Interviewer: The target is Rae1 protein homolog, possibly a single domain of it: MHTGPVLDVCWSDDGSKVFTASCDKTTKMWDLNSNQTIQIAQHEDPIRTIHWIKAPNYSCVMTDSLDKTLKFWDTSSPNPMMTSRVNLL

The starting binder is a nanobody, numbered sequentially along its chain: DVQLQESGGGLVQAGGSLRLSCAASGSITSNMLMGWWRQAPGKEREFVARITSSGSIKLADSVKGRFTISIDSAENTLALQMNRLKPEDTAVYYCFAIGDDLYWGQGTQVTVSS

Modelled complex:
């Protein structure tokens, strides 16, 4: 699945999903209950860190990349979608 | 294919220490991230710690300062040193590896009595 080193991992707060950050510039989501994997993030450069963020009525994953952006991916539906992007610098 | 086998679990009194080991075999690559997660009866899975192939470490806040993760690349084993154990640490502990796919073992039981 990943074609480069995995640099970070995070878990959803209920432990059902695992998310990866990779040198291949992608994030994948492993759904441990269905045993399915999908790609949910794409950056222009390697993704260094990944963070699960839980709010009372939604959840998202934040990806931090060497492309100098942070991207936020809404995980409240089965197919997470980017909801925002923050340019660093 | 990657096979992971945990060992070192057992019963320990609160305040004690325990060292878990994970033997890895099969198609292990140097690019894989390895780590530990745990699950107590009736509770959800909880991330514990991970280490990258370059040696970068992340620990869950609940175990920082008490647990240490390490890898012996010569023996292809992952270790979790658990100090100052609390009853809340009682769980089945699973090692995992992730790269081309996500792999985990059958787990080892850790029980911390008060």
């Amino acid at each position: 699945m990943h074609t480069g080193p995995v640099l970070d991992v995070c878990w959803s707060d209920d432990g059902s999903k695992v998310f990866t950050a990779s040198c291949d510039k992608t994030t994948k989501m492993w759904d441990l209950n269905s045993n399915q994997t999908i790609q949910i993030a794409q950056h222009e450069d390697p993704i260094r860190t990944i963070h699960w963020i839980k709010a009372p009525n939604y959840s998202c994953v934040m990806t931090d990349s060497l492309d100098k952006t942070l991207k936020f991916w809404d995980t409240s539906s089965p197919n997470p979608m980017m909801t925002s992007r923050v340019n660093l610098l | 294919d990657v096979q992971l086998q945990e060992s070192g679990g057992g019963l320990v009194q609160a305040g004690g220490s325990l060292r878990l080991s994970c033997a890895a075999s099969g198609s292990i690559t140097s690019n894989m991230l390895m780590g530990w997660w745990r699950q107590a009866p009736g509770k959800e899975r909880e991330f514990v710690a991970r280490i990258t192939s370059s040696g970068s470490i992340k620990l869950a806040d609940s175990v920082k300062g008490r647990f240490t993760i390490s890898i012996d690349s010569a023996e292809n084993t992952l270790a979790l040193q658990m100090n100052r154990l609390k009853p809340e640490d009682t769980a089945v502990y699973y090692c995992f590896a992730i790269g081309d796919d996500l792999y985990w073992g059958q787990g080892t039981q850790v029980t911390v009595s008060s």

Where do they meet?

Designer: On the target's strands and neighbouring loops. Binder framework residues W37, R45 and F47 join F96 of CDR3 around target W11. In CDR2, R50 and K58 form salt bridges with target D8, while CDR1 lies along target P5 to V9. All structures and binding changes here are computed, with no confirmation by measurement. Each mutant is built on and compared with the reference, the best design so far.

Interviewer: Binder L33 rests against target V6, D8 and V9, and binder F96 against target W11. Does L33I/F96L favour or disfavour binding?

Designer: It is predicted to disfavour binding strongly, and no reliable complex emerges. Losing an aromatic partner for target W11 may matter, but the two edits are confounded.

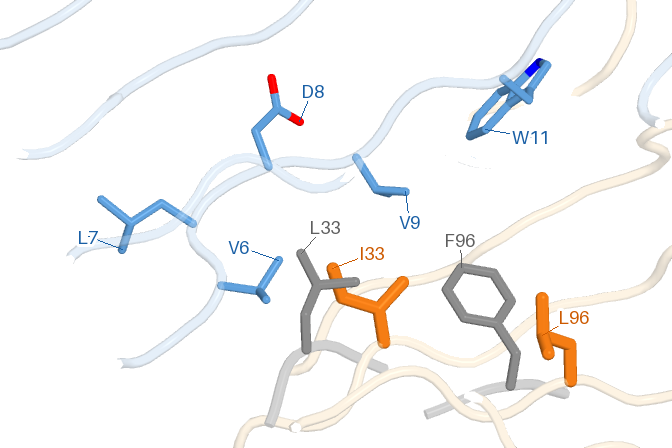
L33I/F96L near target V6, L7, D8, V9 and W11, with old side chains gray, new ones orange and target residues blue. Here and below, any dashes link polar atoms that lie close in one sampled model; some don't hold up in repeat predictions, and the text doesn't count them.

Interviewer: Binder T52 touches target L7, K58 pairs with target D8, and I98 meets target T20 and W30. Which way would T52D/K58L/I98D move binding?

Designer: Sharply downward, by prediction, with no dependable placement. Removing a salt bridge while adding acids near target D8 and a largely nonpolar patch could explain it.

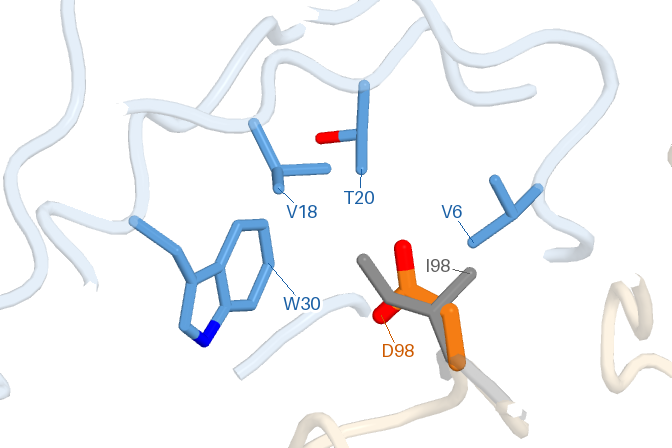
I98D, overlaid on the reference pose, with target V6, V18, T20 and W30.

Interviewer: Good or bad for binding: I98R alone, at that contact with target T20 and W30?

Designer: Very bad, as modelled. The binder finds no clear position, which suggests this patch cannot accommodate a long, charged side chain.

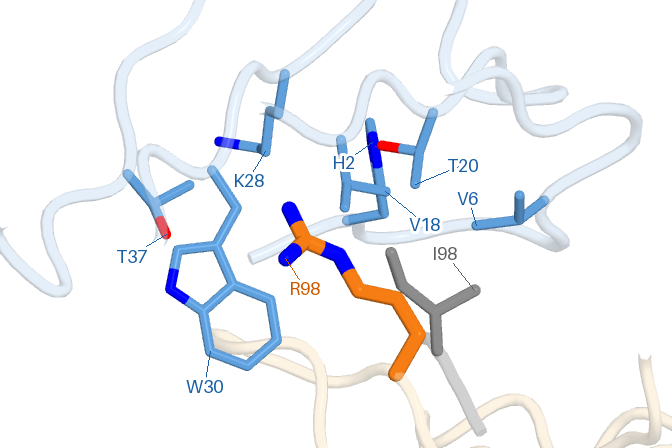
I98R with target H2, V6, V18, T20, K28, W30 and T37.

Interviewer: Binder R50 lies against target V9 besides pairing with D8. Comment on R50K/T52V/K58L, which also changes the contact with target L7 and the other bridge to D8.

Designer: Predicted binding is heavily disfavoured, and the arrangement is unresolved. Lysine keeps the charge but may not replace arginine's reach, especially with K58 gone. No single edit can be blamed.

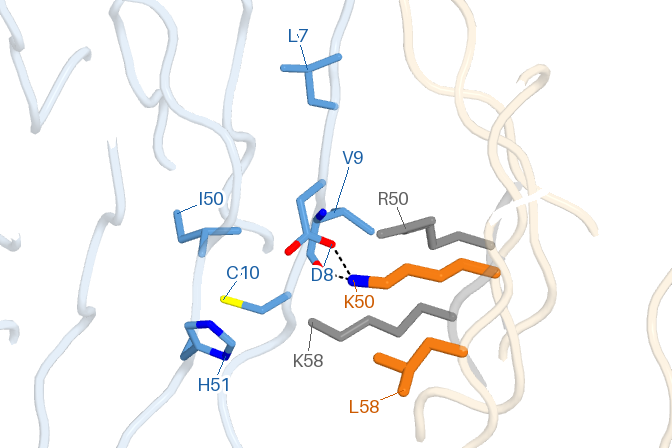
R50K/K58L with target L7, D8, V9, C10, I50 and H51.

Interviewer: Suppose the reference acquires R50Y/D100P, changing that partner of target D8 and a CDR3 residue that grazes target M1 and H2. Where does binding go?

Designer: Far downward in the prediction, without a credible complex. Tyrosine cannot supply the salt bridge, and proline may distort the loop.

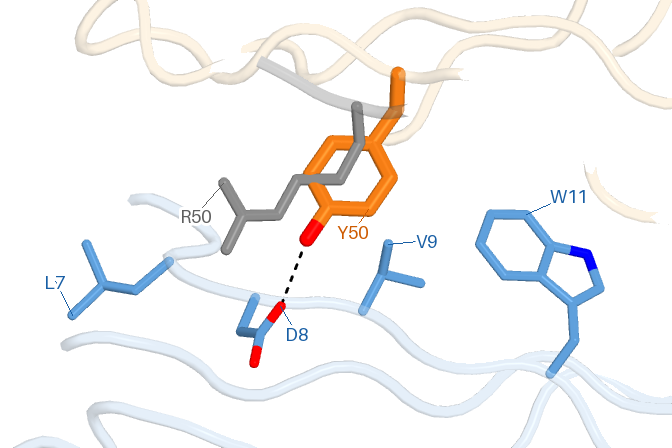
R50Y with target L7, D8, V9 and W11.

Interviewer: Binder G99, in CDR3, only brushes target H2 and V6. Is G99P good or bad?

Designer: Very good for predicted binding, and this mutant becomes the reference. Proline makes no lasting contact itself, but binder I98 gains target V6 and V9, and binder D100 settles against target M1. Meanwhile I98 loses target W30, L33 loses target V6, and R45 loses its hydrogen bond to the target's G15 backbone. Replacing flexible glycine probably holds the loop in a shape that presents its neighbours better.

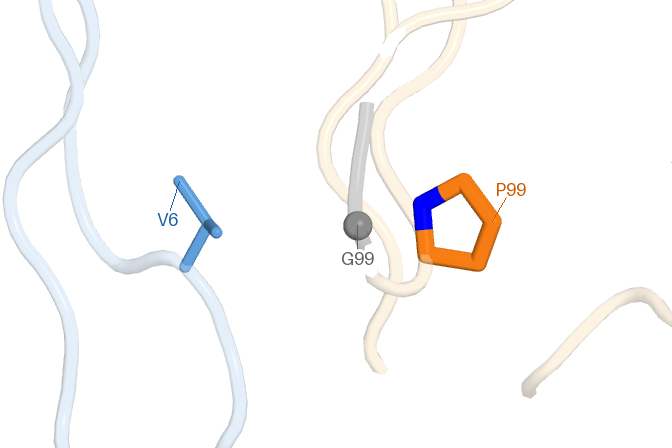
G99P with target V6.

Interviewer: Binder R50 still pairs with target D8 and touches V9. Does R50L favour or disfavour binding?

Designer: It greatly disfavours modelled binding, leaving no trustworthy pose. Leucine offers nonpolar surface without charge, so the salt bridge looks important.

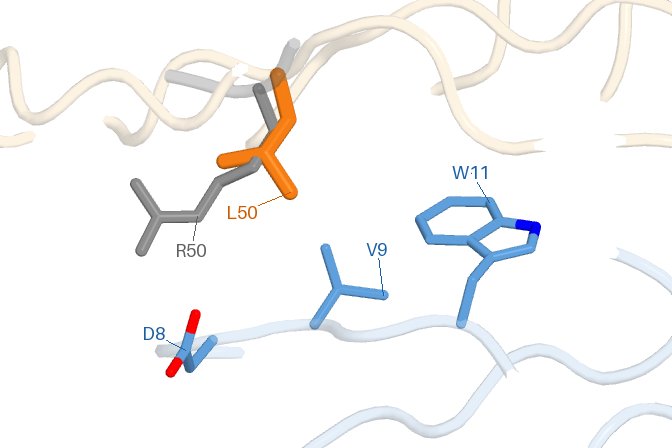
R50L with target D8, V9 and W11.

Interviewer: And which direction with R50E, at those same contacts?

Designer: Steeply downward, the prediction says, with no settled complex. Glutamate would presumably repel target D8.

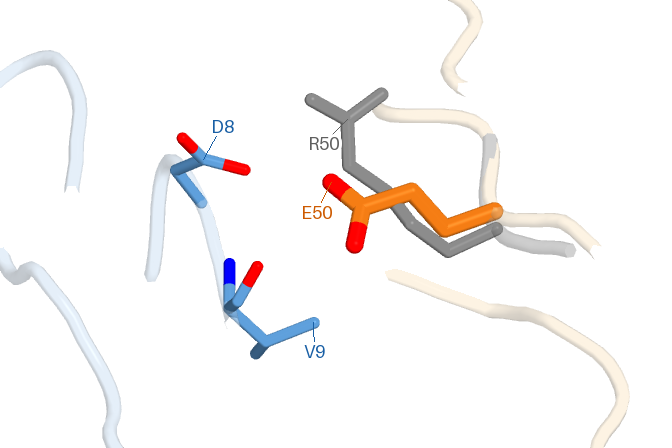
R50E with target D8 and V9.

Interviewer: Binder L33 now touches target D8 and V9, I98 touches target V6 and V9, and D101 hydrogen-bonds to target W30. Good or bad: L33Y/I98T/D101Q?

Designer: Predicted to be very bad, with the placement uncertain. Tyrosine may crowd the target strand and threonine offers less nonpolar surface, though the three effects cannot be separated.

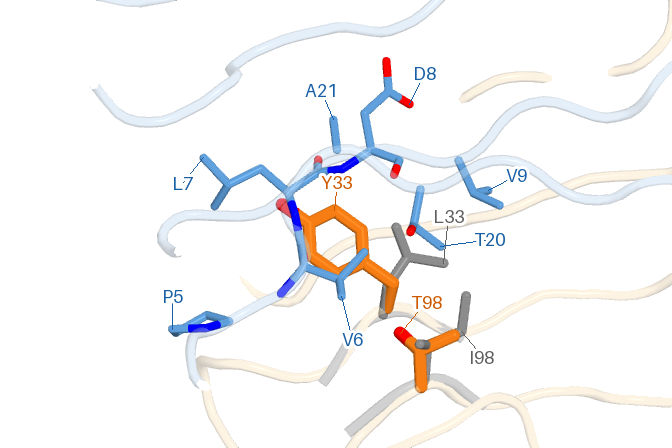
L33Y/I98T, overlaid on the reference pose, with target P5 to V9, T20 and A21.

Interviewer: Does L33I alone, beside target D8 and V9, favour or disfavour binding?

Designer: Neither, as computed, so the reference keeps leucine. Isoleucine spans target V6 through V9, while binder D101 trades its hydrogen bond to target W30 for packing. A similar aliphatic residue seems tolerated. That casts suspicion on F96L in the earlier pair, although that mutant lacks P99.

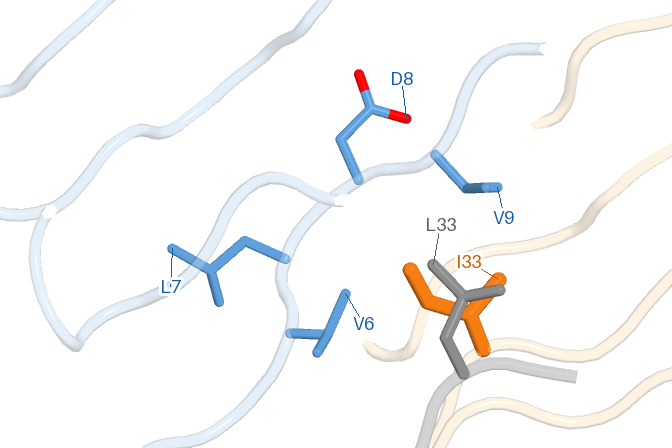
L33I with target V6, L7, D8 and V9.

Interviewer: Binder N31, in CDR1, leans on target P5. Where would N31G take binding?

Designer: Probably nowhere; the prediction stays about flat and the edit is not kept. Glycine holds no stable contact, so that interaction appears dispensable.

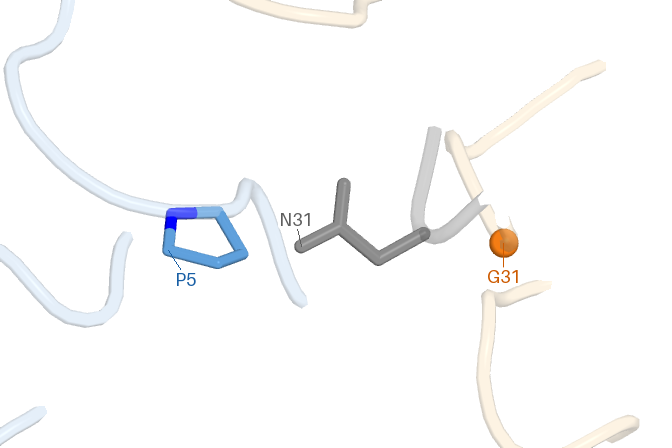
N31G with target P5.

Interviewer: Binder L33 and R50 both meet target D8 and V9, while D100 touches target M1 and shares a backbone hydrogen bond with H2. Is L33A/R50I/D100L good or bad?

Designer: Very bad, by prediction, and the binder shifts. Its A33 only skims target V6 and T20, its I50 meets target V9, W11 and V18, and L100 has no steady partner. CDR1 gains hydrogen bonds to the target backbone, but binder W37 leaves target W11. The new contacts apparently cannot repay the lost salt bridge and packing.

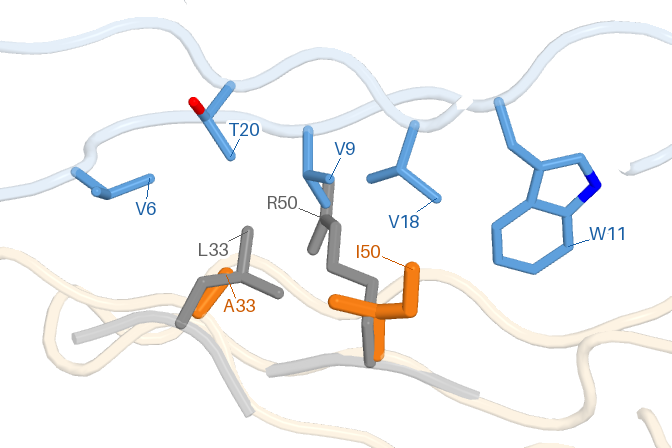
R50I/L33A, with the old binder overlaid on the new pose, near target V6, V9, W11, V18 and T20.

Interviewer: Binder L102, in CDR3, sits against target V18 and W30. Comment on L102Y.

Designer: It strongly disfavours predicted binding, and no convincing complex forms. The larger ring with its polar tip may not fit this hydrophobic spot.

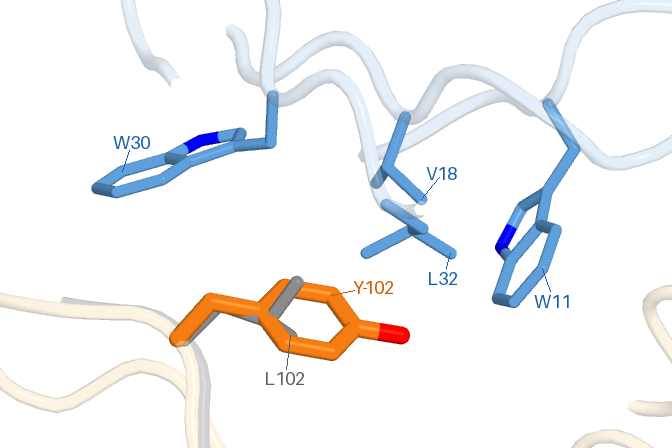
L102Y with target W11, V18, W30 and L32.

Interviewer: What if the reference takes D100S/L102V, changing the residues that meet target M1 and H2, and V18 and W30?

Designer: Expected binding falls a long way. Serine keeps the backbone bond to target H2 but loses M1, and valine keeps target W30 but loses V18. Binder D101 also swaps its hydrogen bond to target W30 for packing. Both replacements may simply be too short.

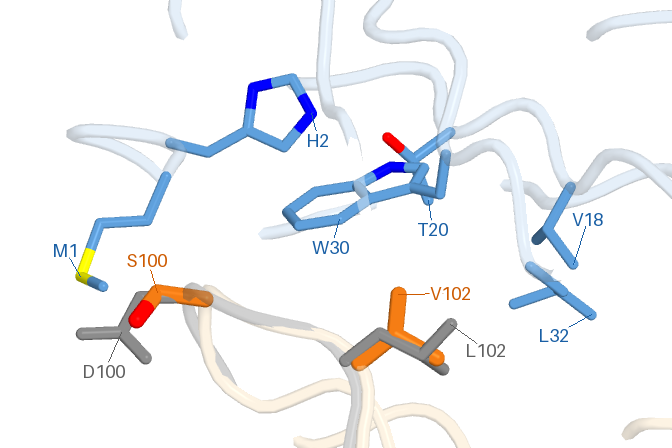
D100S/L102V with target M1, H2, V18, T20, W30 and L32.

Interviewer: Good or bad: L33F, where leucine touches target D8 and V9?

Designer: Very bad in the model, with no reliable placement. Since isoleucine is tolerated, an aromatic ring is probably too bulky here.

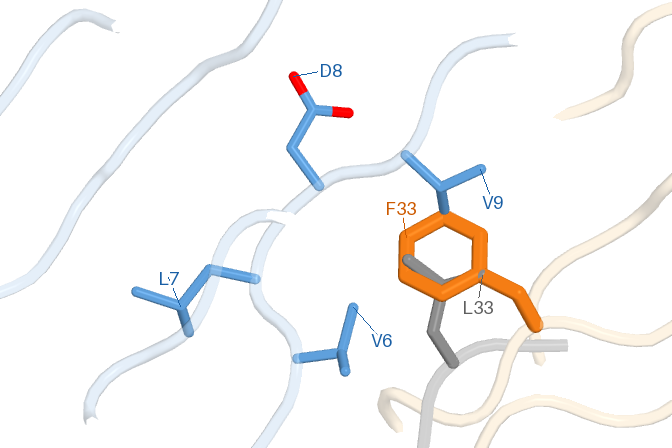
L33F with target V6, L7, D8 and V9.

Interviewer: In the reference, binder K58 only grazes target V9, and D101 hydrogen-bonds to target W30. Does K58R/D101G favour or disfavour binding?

Designer: It favours predicted binding and becomes the reference. R58 lightly brushes target V9, C10 and I50, and G101 does likewise with target M1 and W30. Binder R45 gains a hydrogen bond to the target's L32 backbone, while N31 leaves target P5. These contacts do not clearly explain the gain, and neither edit can claim it alone.

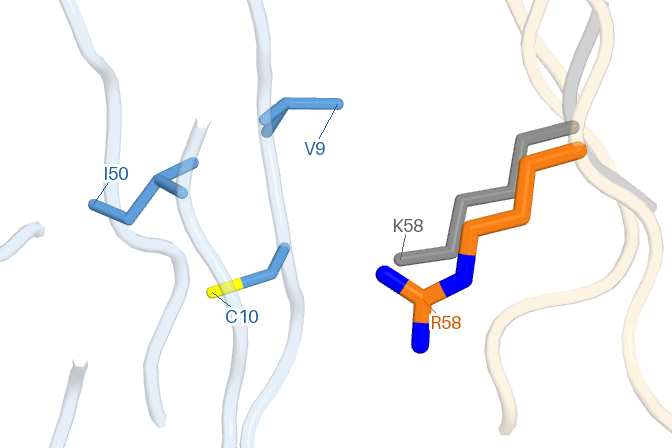
K58R with target V9, C10 and I50.

Interviewer: Binder F96 lies against target V9 and W11, and G101 skims target M1 and W30. Which way does F96E/G101A move things?

Designer: Far downward for computed binding, with the complex unresolved. Burying an acid against valine and tryptophan is likely costly, though alanine could also strain the loop.

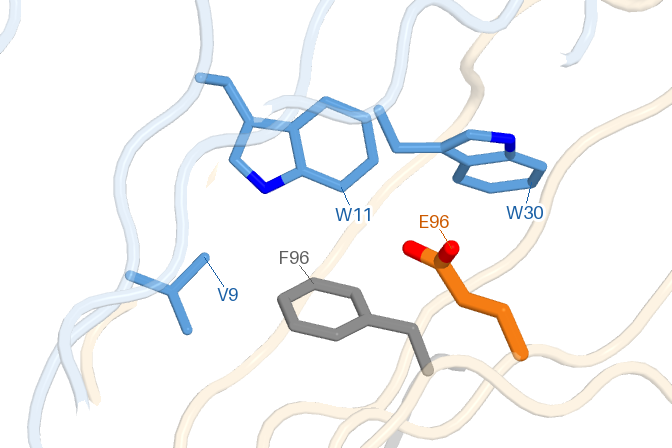
F96E with target V9, W11 and W30.

Interviewer: Binder R50 holds target D8 and V9, T52 just reaches target L7 and D8, and D100 meets target M1 and H2. Is R50G/T52I/D100S good or bad?

Designer: Very bad, according to the prediction, and no clear pose results. That fits every other replacement of R50, although the accompanying edits may contribute.

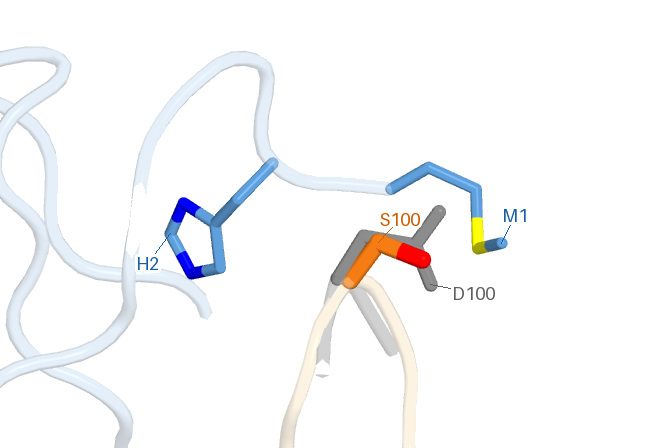
D100S, overlaid on the reference pose, with target M1 and H2.

Interviewer: Binder S53 and I57, in CDR2, have no lasting target contact, while D100 still meets target M1 and H2. Comment on S53I/I57T/D100N.

Designer: It is predicted to favour binding and becomes the reference. I53 now rests on target L7, T57 remains without a partner, and N100 preserves the target M1 contact and the backbone bond to H2. Added hydrophobic packing is a plausible cause, but these edits are not tested separately.

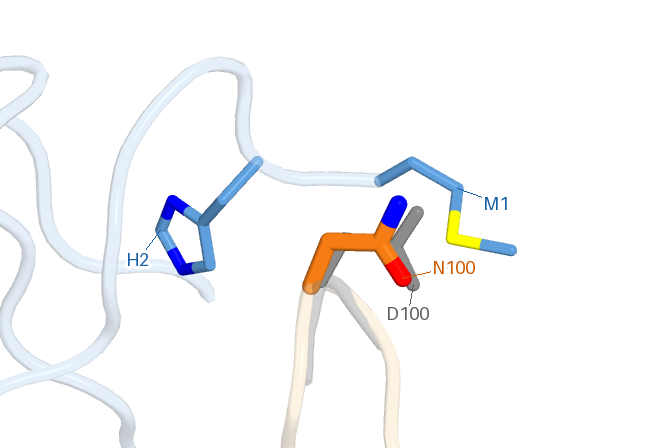
D100N with target M1 and H2.

Interviewer: Which design is best overall?

Designer: That one, carrying S53I/I57T/K58R/G99P/D100N/D101G, with a confidently modelled interface and far better predicted binding than the start: DVQLQESGGGLVQAGGSLRLSCAASGSITSNMLMGWWRQAPGKEREFVARITISGSTRLADSVKGRFTISIDSAENTLALQMNRLKPEDTAVYYCFAIPNGLYWGQGTQVTVSS

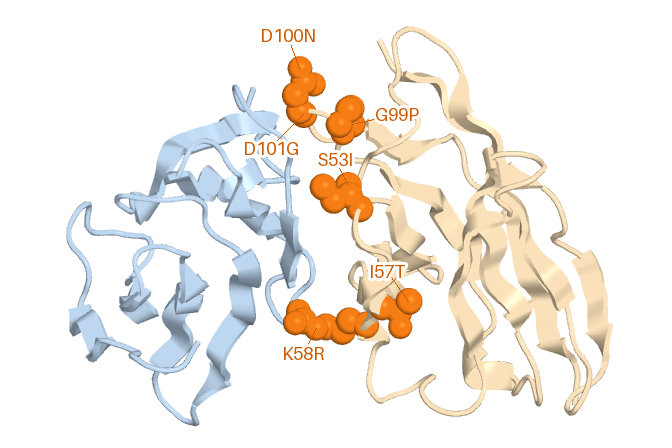
The final complex, with the target pale blue, the binder pale orange and side chains that differ from the start as orange spheres.

Interviewer: What does this target want from a binder?

Designer: The predictions favour positive charge facing target D8, above all arginine at binder position 50. In the final model, R58 also bridges to target D8 and hydrogen-bonds to the target's I50 backbone.

Around that, they favour closely fitted nonpolar side chains on the binder: leucine or isoleucine at 33, I98 against target V6, V9 and T20, and L102 against target V18 and W30. The aromatic binder residues W37, F47 and F96 surround target W11 with R45, and binder W104 covers target L32, though the framework positions are untested.

Proline at 99 is the only gain traced to a single edit, probably through loop shape. Isoleucine at 53 and an asparagine at 100 that still reaches target M1 are favoured as part of a group. The predictions argue against replacing R50, putting charge at 98 or probably 96, placing aromatic rings at 33 or 102, and shortening 100 and 102 together.